# A nanobody against bacterial phosphoglycerate kinase

The target was a bacterial phosphoglycerate kinase, possibly a single domain of it. Its site combined hydrophobic and aromatic strand residues, an adjoining loop and a helix, with acidic side chains spread among them.

Target sequence: MGLDMYAMISDESFEREVDFKPGQDMGELHYWRKHPNLHGWMKTLYFEKGGEQQDFNCTPVTLTEADLARLEADIKAGNLPPTEGFFFGASDGSESEDDLAFIAKAREAIADGDTVFYYAWW

Starting nanobody (VHH): QVQLVETGGGLVQPGGSLRLSCAASGFSFRYLGMGWARQVPGKGLEWVSYISKDGDTEYQSSVKGRFTISRDNAKSTVYLQMNSLKPEDTAVYYCARLSYSMVGGRLALSPLYWGQGTQVTVSS

In silico complex, binder last:
Amino acid sequence: MGLDMYAMISDESFEREVDFKPGQDMGELHYWRKHPNLHGWMKTLYFEKGGEQQDFNCTPVTLTEADLARLEADIKAGNLPPTEGFFFGASDGSESEDDLAFIAKAREAIADGDTVFYYAWW
Amino acid sequence: QVQLVETGGGLVQPGGSLRLSCAASGFSFRYLGMGWARQVPGKGLEWVSYISKDGDTEYQSSVKGRFTISRDNAKSTVYLQMNSLKPEDTAVYYCARLSYSMVGGRLALSPLYWGQGTQVTVSS
């Protein structure tokens, strides 16, 4: 049991940025396991975009260039929200280099015309 | 539109070598896993080898040590180097693109697109 976290890539356009049904034919851009402070940041974004699933489990949120710029700034400032959950583990501060590498990959995928979205379960 | 085009098949003697190529287009190749499957005469389709987006490889036991899968993301091409070929390797070889789909609210990897195939014949 545990928090499995994915950044996914699709060539589809979705009408919503949250709570859409991911289809078939998707790529994995990045994977994290038990990085709850990142998950908490994504949860905040999800609700800002009008997400309706209270537990933020098994539902997507799209990451745009503006979202990635915000995330990058928060990572660099050490401002990911402290987040807890049953089975989430703990963020220990060592994740920043990997998180920034993800952001670079996500920007490339968006520049290529792909949609990037976050999807996790626990 | 997704296209996978296999080349490099042919007739070769037992113990010989062939290199198959699969040129891919119509998708973001570097984010997807790729693989090879083969249709052996009189038998069903069986997978041969897989390479992940990150270069991790897996092989069917009967080809491990003899076949090597590789990828070149700059050329959007996956390769299968086949050494020490045996008559039982005779088959039509298909390139496959693997991608994720939703299964029960979770992500699962499966082969959704296939090429036209290339014939490999190992015979004296």

All structures and shifts in binding came from computer evaluation of predicted interfaces, and none was measured. Numbering is sequential along each chain and follows no antibody scheme. Each design changed the binder and was compared with the incumbent, the best design up to that point.

## CDR3 along the target's loop and strands

Relative to the starting design, K53E+S99Y+Y113F made the nanobody a far poorer predicted binder. Binder K53 had formed a salt bridge with target E28, and binder S99 had hydrogen-bonded to target D25, which Y113 only grazed. The variant could not be placed reliably. Charge repulsion at 53 and crowding at 99 were both plausible causes, but neither was isolated.

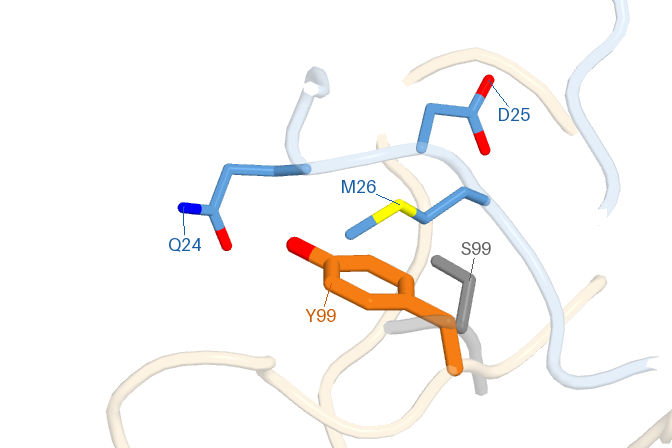
S99Y near target Q24, D25 and M26, with the old side chain gray, the new one orange and target residues blue. These views use one predicted model apiece and draw its polar contacts as dashes; the text goes by what most predictions agree on, which may be fewer bonds.

Next came Y100L+S101G+L107N, which was predicted to hurt binding severely. Binder Y100 had rested on target M8, M26 and E28, with backbone hydrogen bonds to D25 and M26. Binder S101 had touched target Q24, and L107 had covered a hydrophobic patch of target Y6, M8, Y119 and W121. No dependable pose emerged, perhaps because so much nonpolar packing was removed at once.

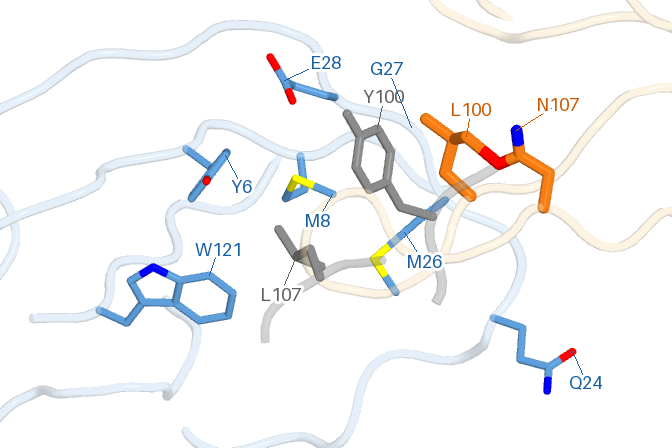
Y100L+L107N among target Y6, M8, M26, E28 and W121.

With R97Y+S101Y in the binder, the complex was expected to be less stable. Tyrosine could not reproduce the salt bridge from binder R97 to target D25, and a ring at 101 may have crowded target Q24. The new geometry was too uncertain to distinguish these explanations.

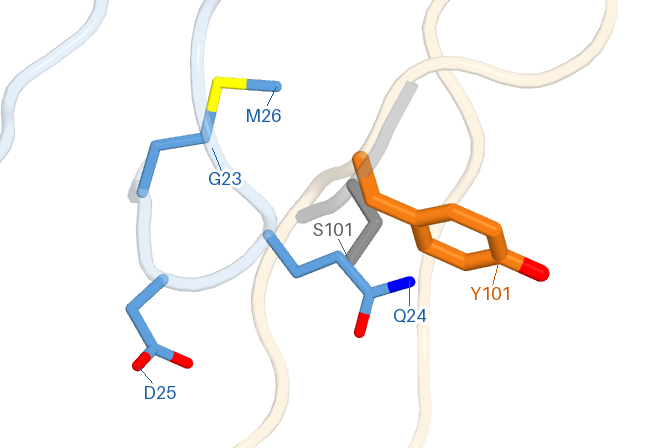
S101Y beside target G23, Q24, D25 and M26.

L107D alone appeared highly detrimental to modelled binding. It offered a carboxylate to the patch where leucine had met target Y6, M8, Y119 and W121, and no trustworthy pose resulted. Stripping water from a charge is costly without a partner, so position 107 probably needed a hydrophobic side chain.

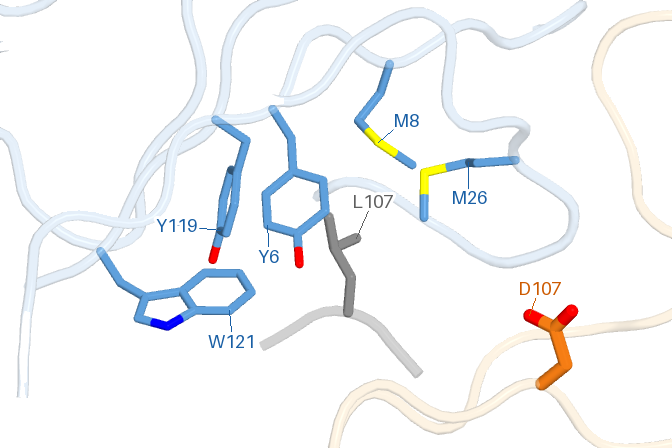
L107D laid onto the earlier design's pose, with target Y6, M8, M26, Y119 and W121.

## CDR1 and CDR3 around the target's loops

The entry for S28K+R97H showed essentially no predicted difference from the incumbent. Binder K28 made a salt bridge with target D114, which serine had scarcely reached. However, H97 gave up the bridge to target D25, and the one between binder K53 and target E28 also disappeared. The gain may have offset the losses.

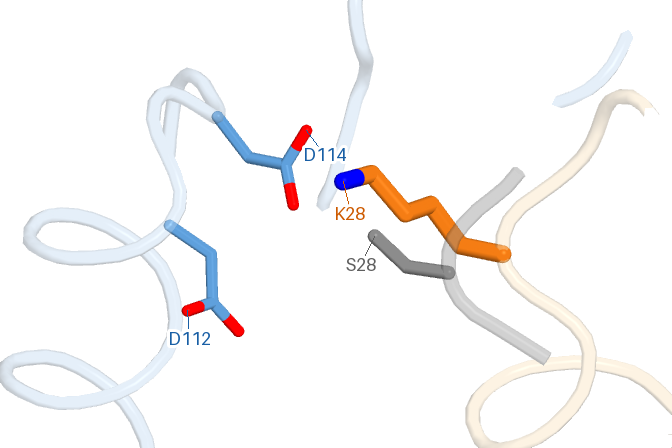
S28K near target D112 and D114.

The computed effect of L32H+M102N was that binding became neither stronger nor weaker. Binder H32, like leucine, only skimmed the target around M26 and G27. N102 exchanged packing against target P22 and Y119 for a hydrogen bond to Y119. Binder Y31, S101 and Y113 also gained hydrogen bonds, possibly compensating for the lost packing.

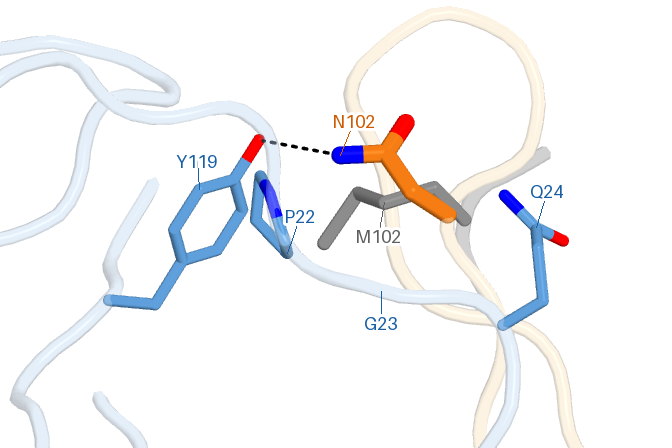
M102N with target P22, G23, Q24 and Y119.

## The strand surface around target M8 and M26

Relative to the incumbent, still the starting design, Y100I+G105I gave a poorer predicted binder. Both original residues had made backbone hydrogen bonds, Y100 to target D25 and M26, and G105 to target Y119. Branched isoleucines may have strained that backbone, or the ring at 100 may have been missed. Without a reliable pose, the cause stayed open.

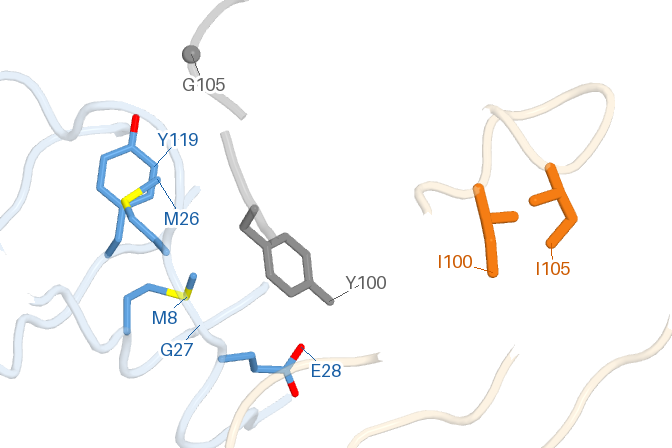
Y100I+G105I laid onto the earlier design's pose, with target M8, M26, E28 and Y119.

Then came L32F+L107F, which was predicted to help binding. Binder F32 settled against target I9, M26 and G27, where leucine had made little contact, while F107 kept its hydrophobic patch and also reached target M26. The larger rings probably filled the surface better, though their separate shares were unknown. Elsewhere, binder Y31 reached target K105, binder S101 and Y113 gained hydrogen bonds, and binder R30 lost its salt bridge to target D112. Both changes were carried forward.

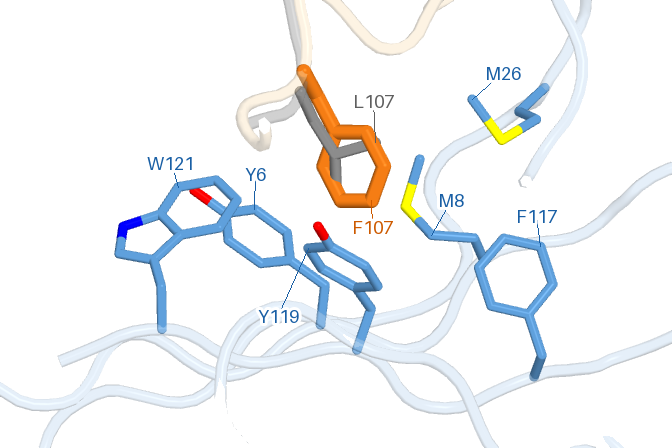
L107F among target Y6, M8, M26, F117, Y119 and W121.

With Y100F+R106H added, the modelled complex was about as stable as before. Binder F100 retained the packing against target M8, M26 and E28 and the backbone bond to M26, suggesting that the hydroxyl was dispensable here. H106 leaned on target W121 as arginine had. Neither change was kept.

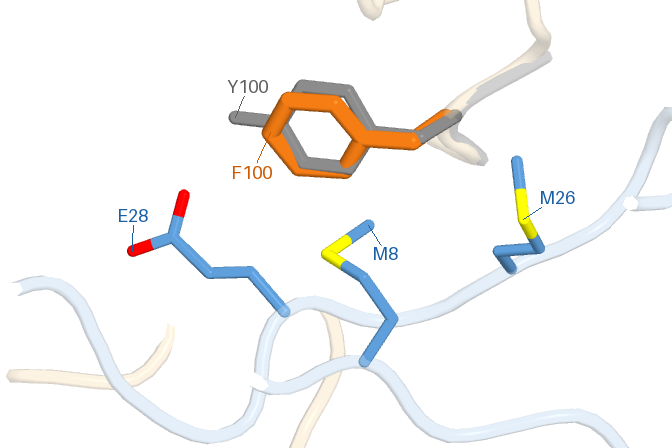
Y100F beside target M8, M26 and E28.

F32A+F107V+L112Q appeared very damaging to predicted binding. It shrank both phenylalanines and replaced the leucine lying against target D25, leaving no credible pose. Alanine and valine are nonpolar, so the result hinted that size mattered as well as hydrophobicity, although Q112 could have contributed.

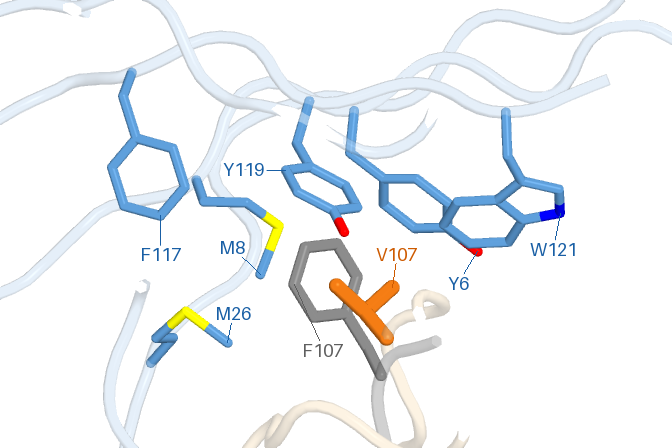
F107V with target Y6, M8, M26, F117, Y119 and W121.

## The edge of CDR1 and the base of CDR3

The entry for S28N+Y113A was a predicted improvement on the incumbent. Binder S28 had by then been hydrogen-bonded to target D114, whereas N28 lay against target I9. A113 lost the tyrosine's hydrogen bond to target D25, and binder S101 lost its bond to target Q24, but binder Y31 gained packing against target E28. Better seating of CDR1 may have outweighed those losses. Both changes were kept.

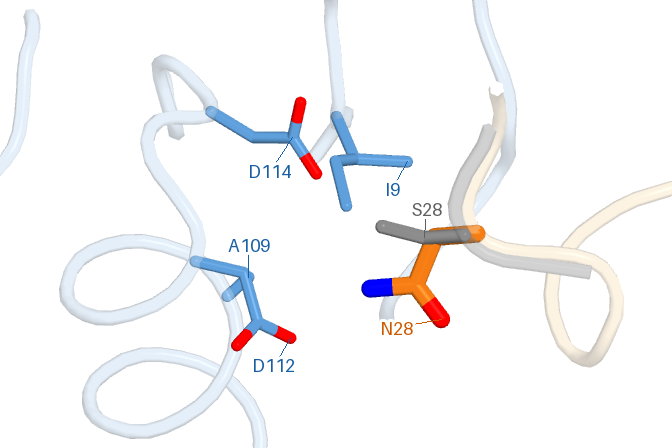
S28N near target I9, A109, D112 and D114.

The expected effect of L98Y was stronger binding. Neither leucine nor tyrosine at binder position 98 touched the target consistently, so contacts did not explain the gain. An influence on the shape of CDR3 was one possibility. Y98 became part of the incumbent.

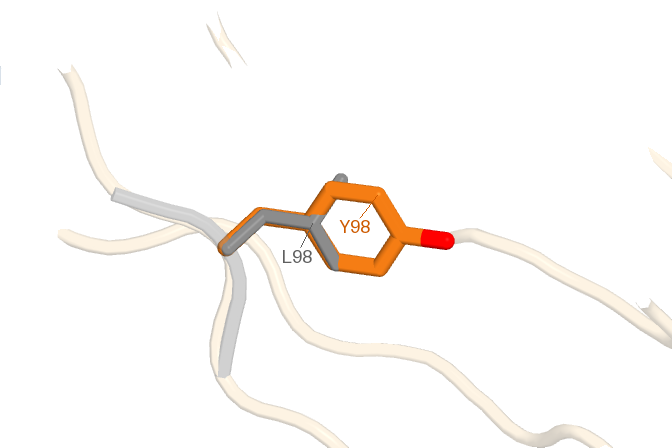
L98Y, with no target residue close enough to be drawn.

## CDR1 by the helix and CDR3 by target W121

Relative to the incumbent, Y31F+S99H produced a far poorer predicted binder. F31 still met target I9, L29 and K105 and added A109, but lost its packing and backbone bond with E28. H99 kept its contacts with target D25 and added a hydrogen bond to Q24. Although binder N28 and Y100 gained hydrogen bonds, the backbone pairings of binder Y100 with target D25 and binder M102 with target G23 vanished. Backbone alignment may have mattered more than the added bonds.

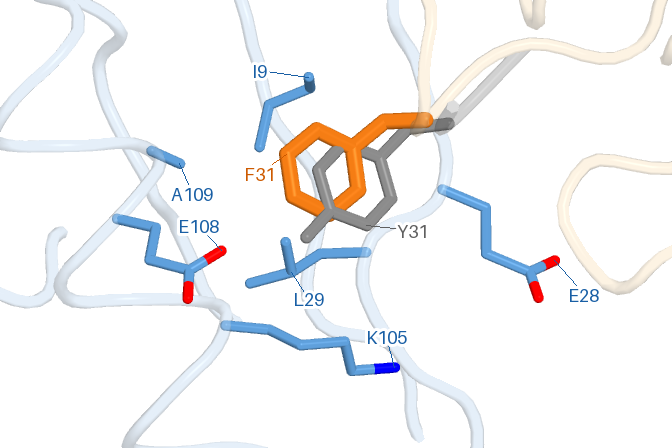
Y31F among target I9, E28, L29, K105, E108 and A109.

R106T+L112P followed, and it hurt computed binding badly. Binder T106 still touched target W121, but P112 no longer held against target D25. Target E28 also lost its backbone bond with binder Y31 and its packing with binder Y100. Proline and threonine both restrict the backbone, so either might have distorted CDR3.

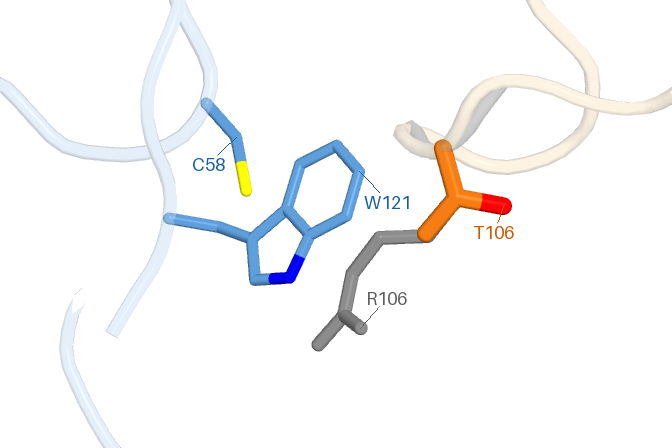
R106T near target C58 and W121.

Once the binder acquired F32Q+R106Y, the complex was predicted to be much less stable. Binder F32 had covered target M26 and G27, and R106 had lain along target W121. A flexible amide was probably a poor substitute for the ring at 32, but the variant's placement was uncertain and Y106 could have shared the blame.

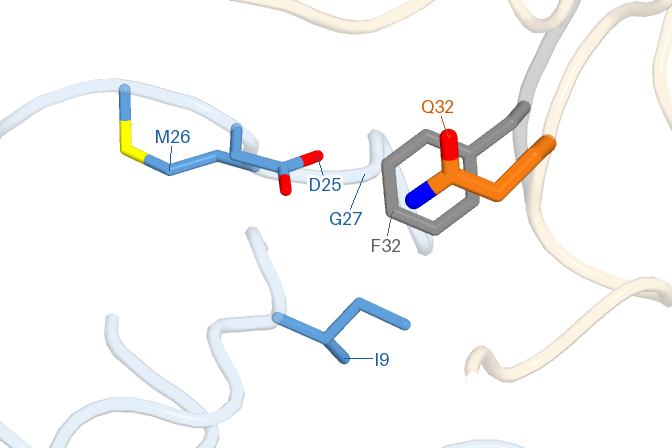
F32Q beside target I9, D25, M26 and G27.

Y31H+R106Y appeared strongly detrimental to modelled binding. Binder Y106 stayed against target W121, while H31 retained target I9 and L29 but lost K105 and E28, including the backbone bond. Target I9 also exchanged binder N28 for F32 as a partner. The lost E28 contacts echoed the design containing Y31F, suggesting a preference for tyrosine at 31, though neither replacement was tested alone.

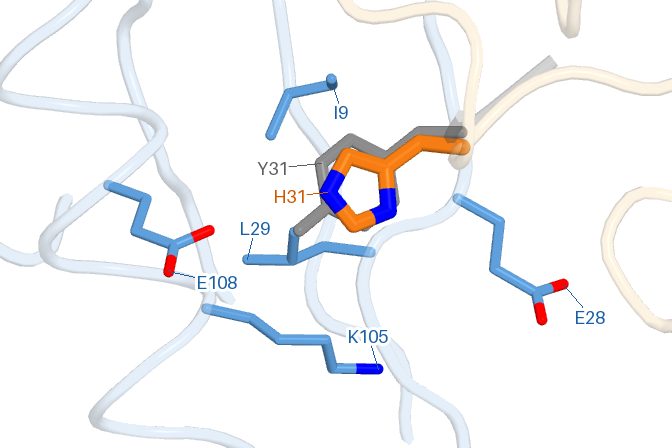
Y31H with target I9, E28, L29, K105 and E108.

## CDR3 and the loop from target K21 to Q24

The entry for M102Y+G105Y+L112R was a predicted improvement on the incumbent. Binder Y102 preserved methionine's contacts with target P22, G23 and Y119, reached K21 and added a backbone hydrogen bond to Q24. Y105 kept its backbone bond to target Y119 and laid a ring against C58. R112 moved from target D25 to Q24, bonding to its backbone, as did binder S101. Binder F107 also reached target P22. Broader coverage of the loop plausibly explained the gain, and the changes were kept together, with none individually credited.

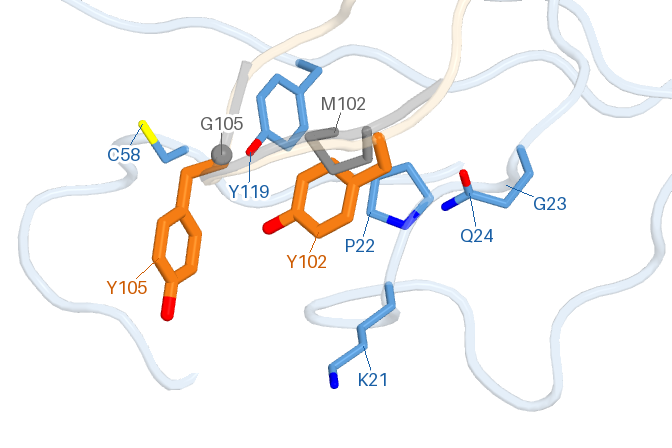
M102Y+G105Y among target K21, P22, G23, Q24, C58 and Y119.

## The whole interface

That design was the best overall, with far better predicted binding than the start. It carried S28N+L32F+L98Y+M102Y+G105Y+L107F+L112R+Y113A.

Final sequence: QVQLVETGGGLVQPGGSLRLSCAASGFNFRYFGMGWARQVPGKGLEWVSYISKDGDTEYQSSVKGRFTISRDNAKSTVYLQMNSLKPEDTAVYYCARYSYSYVGYRFALSPRAWGQGTQVTVSS

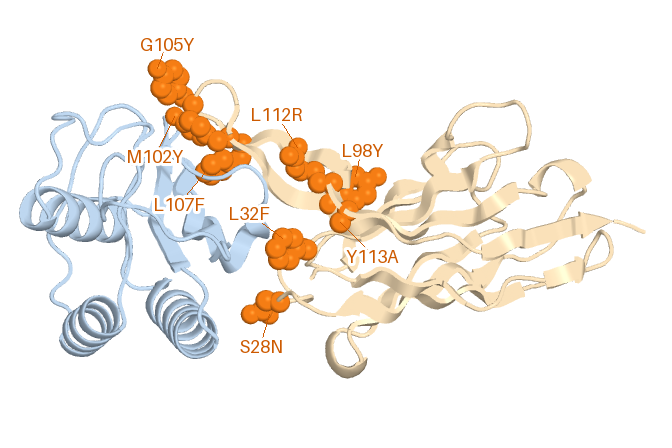
The whole final complex, with the target pale blue, the binder pale orange and side chains that differ from the start as orange spheres.

The predictions favored a large hydrophobic side chain at binder position 107, over target Y6, M8, Y119 and W121, and aromatic rings at 32 and 100, beside target M26. They also favored binder Y31, with its backbone paired to target E28, and a CDR3 backbone paired along target G23, D25 and M26. Binder Y102, Y105 and R112 were preferred as a group, and Y98 helped without steady contact. The best design answered the target's D25 and E28 with binder R97 and K53 and kept a small serine at 99.

The predictions most clearly disfavored an acidic residue at binder position 107. Less directly, because the changes came in combination, they argued against small side chains at 32 and 107, loss of the ring at 100, replacement of Y31, bulk at 99, an acid at 53 and proline at 112.